Engineer: What surface does the binder cover on this target, an ASCH domain from Enterobacterales?

The target sequence is: MANELLQLVLSGDKTATCGSYASYRQEKSPLLGDYSVILDGRGEPACVIRTLSLRLIRYCDVTAEMAAKEGEGDKSLEFWQQGHRAFFSREGSFAPDMWLVFEEFELVEAI

The starting minibinder, 79 residues long, is: QSFKEESRDYWIKKGLKLLKRWAKKFGLSEKEYQKFKKDVKRDISAYFAKPGQPPMNERILYAILLKVVFKYLIVRVIN

Computed backbone of the complex, before any changes:
């Protein structure tokens, strides 16, 4: 799982990620322009990204264009919705109108 | 010079070469570059002085430089 998403970042297919607003506030999260080191599935540094944008958006308002930037599956909104509903349900947070932080980034360096 | 000192000096040289490329790539000011140069030398030397460390390699060198250059470094697993 983690290695699959990492490969999408390294290939350029994934230039965005998102999470619930609640999780974003509880974790050490990037500010605009911050660099992050992304770990592989073994916990080893694999690449550096830079956060280019952060926006609040409701789950139900995520567009097909935004979903495509996350690069998962066929890049469709429907694939994104199924995966993220399952993810947020496991967290116990899912609601169609829940607030998300949608983060766009660029790959800066592959390690 | 001992093998440990030769290894340390080798990795400092490699680290400073990487820093020079990053200074150009990321547009570091001369003042920032000179500061980071000192920090890279210090942190690589400290790595070799601390017992029980794995042997230095390129991934460890990279991590040291990332910490020096990106003071607001965040370590994450991507979602």
């Amino acid at each position: 799982m983690a290695n699959e998403l990492l490969q999408l970042v390294l290939s350029g297919d994934k230039t965005a990620t998102c999470g619930s607003y609640a999780s974003y506030r509880q974790e050490k999260s990037p500010l605009l322009g911050d660099y992050s080191v992304i770990l592989d599935g073994r916990g080893e540094p694999a690449c550096v990204i830079r956060t280019l944008s952060l926006r609040l958006i409701r789950y139900c308002d995520v567009t097909a264009e935004m979903a495509a930037k996350e690069g998962e599956g066929d890049k469709s909104l429907e694939f994104w919705q199924q995966g993220h509903r399952a993810f947020f349900s496991r967290e116990g947070s899912f609601a169609p109108d829940m607030w998300l932080v949608f983060e766009e980034f660029e790959l800066v360096e592959a390690i | 010079q001992s093998f440990k000192e030769e290894s340390r000096d080798y990795w400092i040289k490699k680290g400073l070469k990487l820093l020079k490329r990053w200074a150009k790539k990321f547009g570091l000011s001369e003042k920032e570059y000179q500061k980071f140069k000192k920090d890279v030398k210090r942190d690589i030397s400290a790595y070799f002085a601390k017992p029980g460390q794995p042997p230095m390699n390129e991934r460890i060198l990279y991590a040291i430089l990332l910490k020096v250059v990106f003071k607001y470094l965040i370590v994450r697993v991507i979602n």

Analyst: It covers an exposed strand, target Y35 to L39, and the surfaces on either side. The binder's own strand pairs with it, the binder's tail reaches a largely hydrophobic pocket around target L5, V9, I38 and F105, and two binder helices approach target E109 and I111. Both the structures and the binding changes come from a model's predictions, not from measurements. Each variant is compared with the parent sequence, the best design up to that point.

Engineer: What do R59Y and I78N do together?

Analyst: They are predicted to weaken binding. In the parent sequence, binder R59 in helix 3 hydrogen bonds to the backbone of target P45, and I78 in the tail rests against target L5, V9, T17, I38 and F105. A polar asparagine plausibly suits that pocket poorly, but the variant has no reliable pose, and neither substitution can be blamed alone.

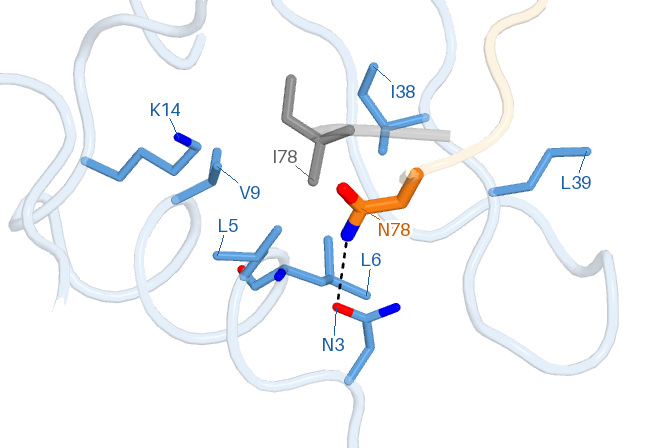
I78N is shown near target L5, V9 and I38, with the old side chain gray, the new one orange and target residues blue. Here and below, any dashes link polar atoms that lie close in one sampled model; some don't hold up in repeat predictions, and the text doesn't count them.

Engineer: How about Y62N with I74Y?

Analyst: Weaker binding is predicted here too. Binder Y62 in helix 3 hydrogen bonds to target E109 and touches I111, while I74 on the binder's strand lies against target K28, P30 and S36. Asparagine offers less packing surface and tyrosine needs more room, but the variant's placement is too uncertain to show whether either matters.

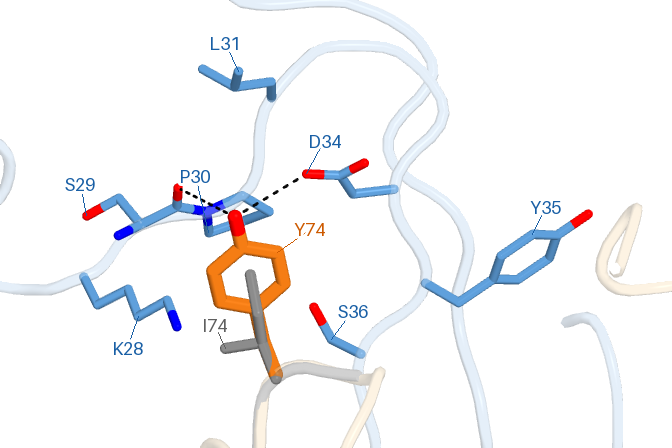
I74Y is shown beside target K28, P30, D34 and S36.

Engineer: And I74V with I78T?

Analyst: This pair is expected to weaken binding. Both isoleucines shrink, and threonine brings a hydroxyl to the position facing target L5, V9 and F105. Lost hydrophobic packing is a reasonable inference, though no dependable structure backs it up.

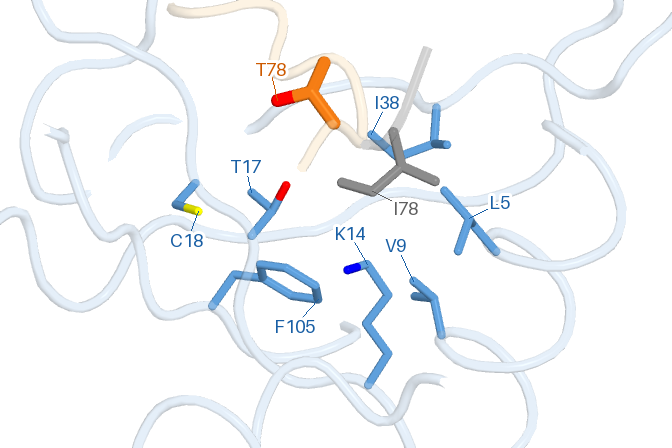
I78T is shown near target L5, V9, I38 and F105, with the variant laid onto the parent's pose.

Engineer: What happens with L66M and I74H?

Analyst: Predicted binding stays about the same, so neither is kept. Binder L66 in helix 3 only grazes target V37, V48 and I111, whereas methionine settles against all three and P45. H74 preserves the strand pairing and the old packing, adding hydrogen bonds to target D34 and the K28 backbone. Position 74 seems to accept a polar side chain, but the extra contacts bring no net gain.

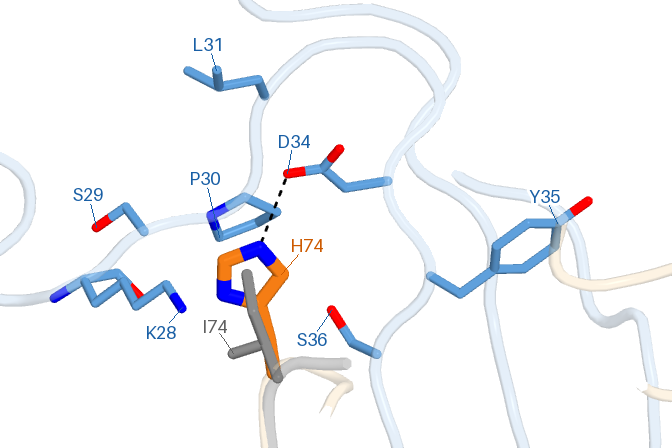
I74H is shown with target K28, P30, D34 and S36.

Engineer: What about F70V with R76V?

Analyst: The prediction is that they weaken binding. Binder F70 in helix 3 leans on target Y35. R76, on the binder's strand, pairs with the backbone of target V37 and L39, hydrogen bonds to S36 and forms a salt bridge with E103. Valine cannot supply that charge or reach, which may be the cost, but the variant is not placed confidently and the two effects cannot be separated.

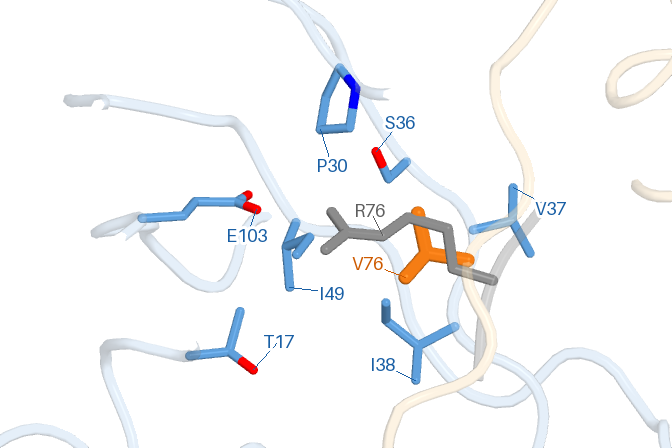
R76V is shown among target P30, S36, V37 and E103.

Engineer: Suppose R59Y comes with F70M.

Analyst: Binding is predicted to be essentially unchanged, and the parent sequence stands. Binder Y59 trades the hydrogen bond to target P45 for packing against I111, and M70 leaves target Y35 and just brushes V37. Since R59Y is tolerated here, I78N becomes the likelier cause of the first variant's decline.

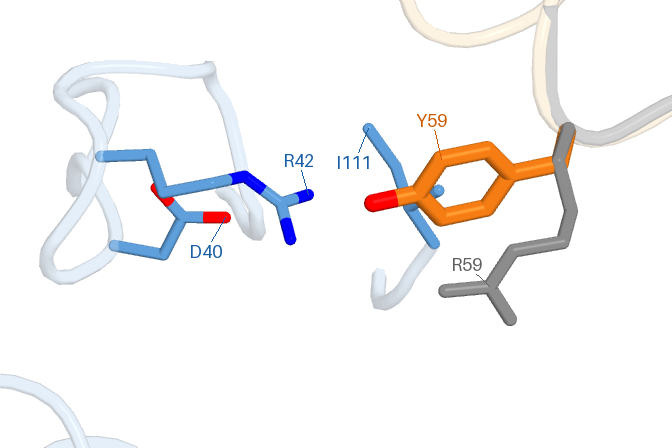
R59Y is shown near target D40, R42 and I111, with the old binder laid onto the new pose.

Engineer: How do R59D and I78Q fare?

Analyst: They weaken predicted binding, and no trustworthy pose emerges. Glutamine puts another polar group where binder I78 meets the hydrophobic pocket. Aspartate reverses the charge at binder position 59, whose arginine bonded to target P45, next to the acidic E44. Either could contribute.

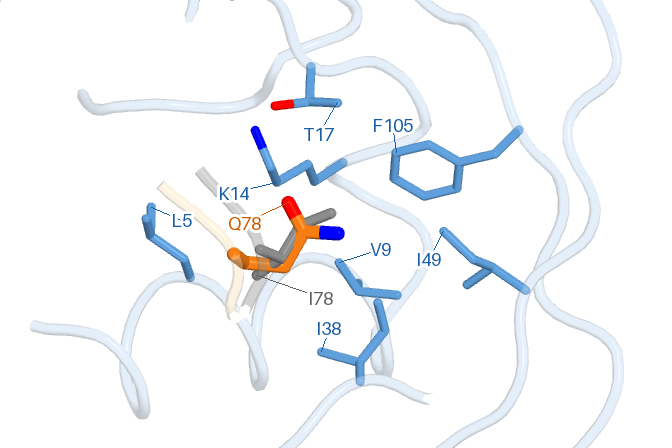
I78Q is shown with target L5, V9, I38 and F105.

Engineer: And L66Q with L73R?

Analyst: Binding is expected to weaken. Binder L73, in the loop before the strand, sits against target V37, and L66 lightly touches the same nonpolar patch. Two polar replacements would probably cover it poorly, although the variant's arrangement is too uncertain to confirm that.

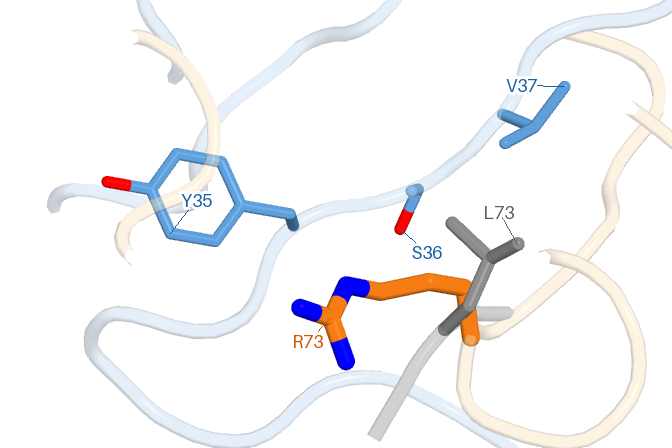
L73R is shown beside target Y35, S36 and V37.

Engineer: What comes of I74R and N79R?

Analyst: No appreciable change in binding is predicted, so both are left behind. Binder R74 gains a salt bridge with target D34 and hydrogen bonds to the K28 and S29 backbones, but loses its S36 packing and its backbone bond to Y35. Those changes may cancel. At the binder's C-terminus, R79 makes the same backbone hydrogen bonds to target K14 and T17 as asparagine.

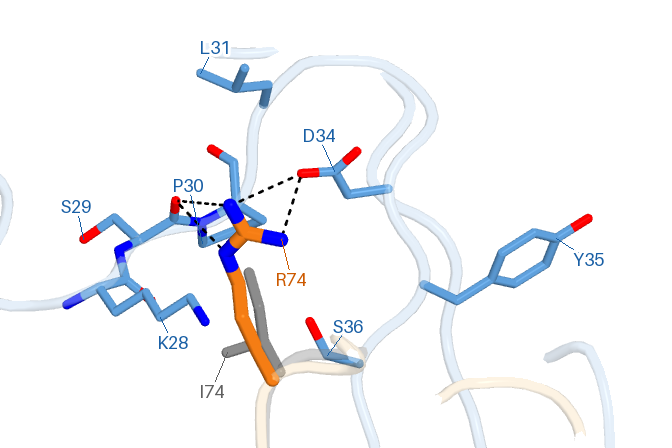
I74R is shown with target K28, S29, P30 and D34.

Engineer: What does Y62T do alone?

Analyst: It leaves modelled binding about level and is not adopted. Threonine keeps the contact with target I111 but gives up the hydrogen bond and packing with E109. The tyrosine's interaction with that glutamate therefore appears dispensable.

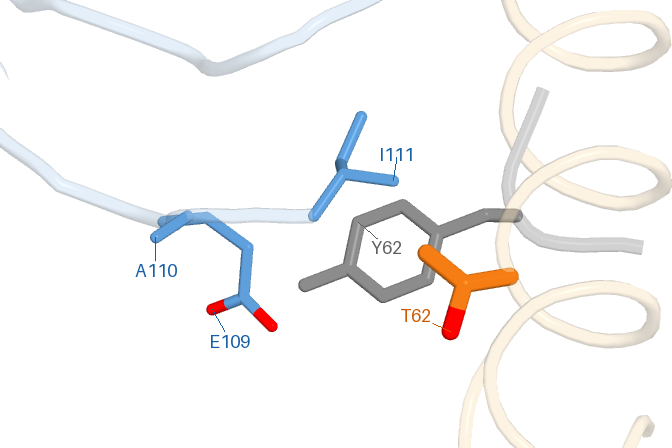
Y62T is shown next to target E109, A110 and I111.

Engineer: How about K25I with I78V?

Analyst: Predicted binding holds roughly steady, and the parent sequence remains. Binder K25 in helix 1 forms a salt bridge with target E109 and a hydrogen bond to the V108 backbone, whereas isoleucine contacts Y35 instead. V78 reaches only target K14 and I38. Elsewhere, binder R59 gains a salt bridge with target E44, and binder F26 loses contact with target V108. Valine may be tolerated at 78 because it stays nonpolar, though the other shifts could mask a cost.

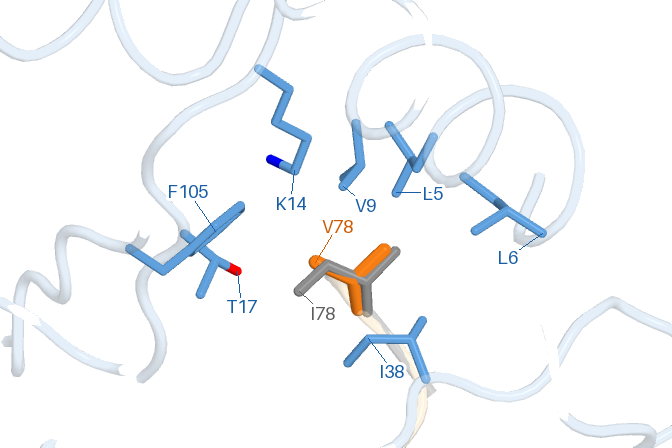
I78V is shown among target L5, V9, K14 and I38.

Engineer: What is the effect of F70A?

Analyst: It is predicted to strengthen binding, and it joins the parent sequence. The phenylalanine ring lay against target Y35, while alanine sits on V37, and binder L66 gains contact with target A46. A small side chain may let helix 3 seat better against the target's strands. That fits the lack of gain with the bulkier methionine, while valine is hard to judge because it came with R76V.

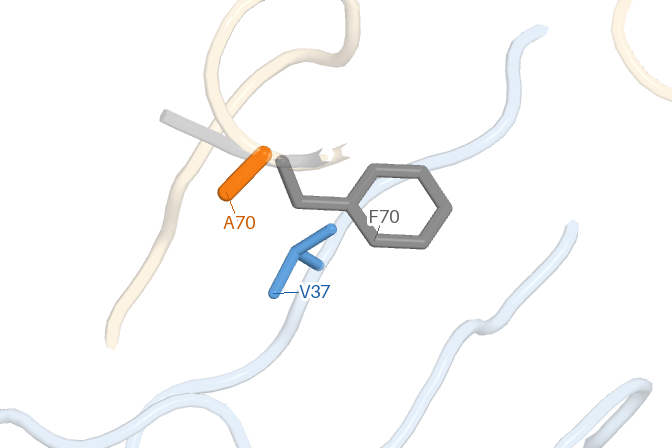
F70A is shown by target V37, with the old binder laid onto the new pose.

Engineer: And W22H?

Analyst: This substitution is predicted to weaken binding sharply, so tryptophan stays. Binder W22 in helix 1 lies against target E109, and histidine keeps no consistent target contact. Binder L66 also loses target A46, and binder I74 loses target D34. Those distant losses suggest that the large ring helps position the whole binder.

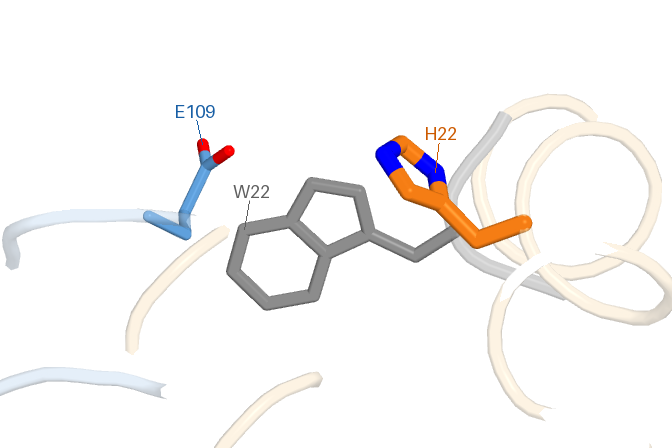
W22H is shown beside target E109.

Engineer: What about Y62R with N79R?

Analyst: Together they strengthen predicted binding by a large margin, and both are carried forward. In the current parent sequence, binder Y62 touches only target I111. Arginine retains that contact and adds a salt bridge with E109 and a hydrogen bond to the A110 backbone, while binder A63 also meets I111. R79 keeps the backbone bonds to target K14 and T17. A long, positive side chain suits E109, so the contacts point toward R62, but no variant tests it alone.

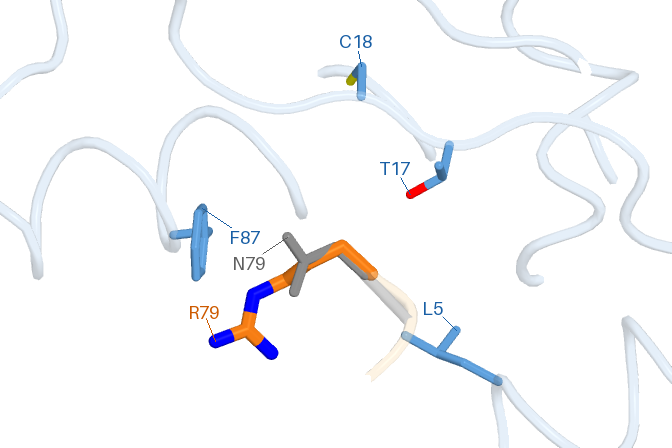
N79R is shown near target L5, T17, C18 and F87.

Engineer: How does K67M compare?

Analyst: It is expected to weaken binding, so lysine is retained. Binder K67 in helix 3 lies along target P45 and forms a salt bridge with E44. Methionine preserves the packing but has no charge, making the lost salt bridge the likely reason.

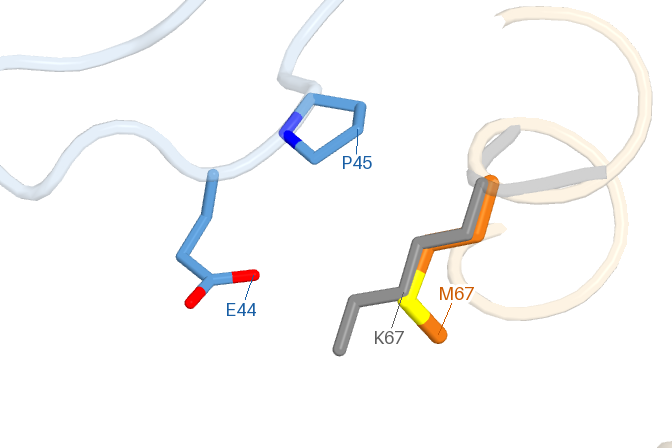
K67M is shown with target E44 and P45.

Engineer: What do F36G and V77A do?

Analyst: The pair is predicted to strengthen binding, and both enter the parent sequence. Binder position 36 in helix 2 has no stable target contact before or after, and shortening V77 in the tail removes its contact with target L39. Nearby, binder I78 gains target K14, while R79 gains packing against target Y24 and a hydrogen bond to the C18 backbone. The tail may settle differently, but the substituted residues' own contacts do not explain the gain, and neither can take sole credit.

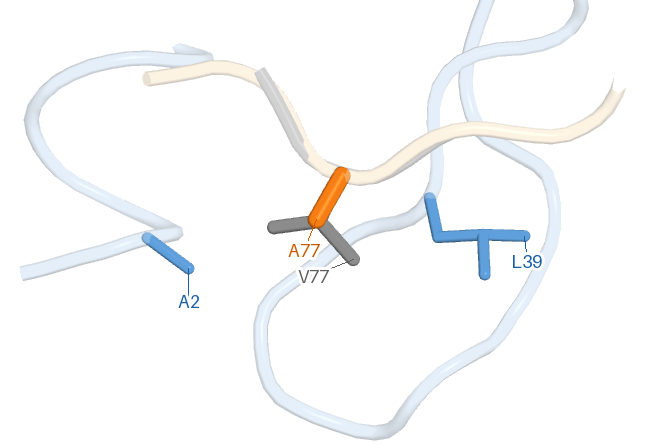
V77A is shown near target A2 and L39.

Engineer: Which design comes out best overall?

Analyst: The one carrying F36G, Y62R, F70A, V77A and N79R. It is predicted to bind far more strongly than the start, with a confidently modelled interface.

Its sequence is: QSFKEESRDYWIKKGLKLLKRWAKKFGLSEKEYQKGKKDVKRDISAYFAKPGQPPMNERILRAILLKVVAKYLIVRAIR

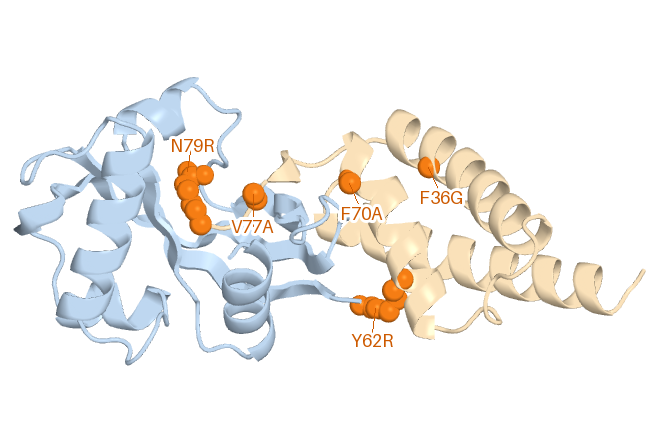
The whole final complex is shown with the target pale blue, the binder pale orange and the side chains that differ from the start as orange spheres.

Engineer: So what does this target want from a binder?

Analyst: The predictions favor a binder strand paired with target V37 and L39, with R76 reaching target E103 and a nonpolar residue such as I78 in the pocket by target L5, V9 and F105. Binder position 74 is more permissive, accepting histidine or arginine. Over the nonpolar patch around target V37, they favor leucines at binder 66 and 73 and a small alanine at 70. Around the acidic residues, they favor binder K67 opposite target E44, and R62 and the large W22 ring by target E109. The best design also has R79 lying against target Y24 and forming a salt bridge with E27.

They disfavor histidine at binder 22 and an uncharged methionine at 67, each seen as a single substitution. Polar residues at 78, polar replacements for the two leucines and loss of R76 also look worth avoiding, though that evidence comes from paired substitutions. Extra contacts alone do not guarantee stronger predicted binding.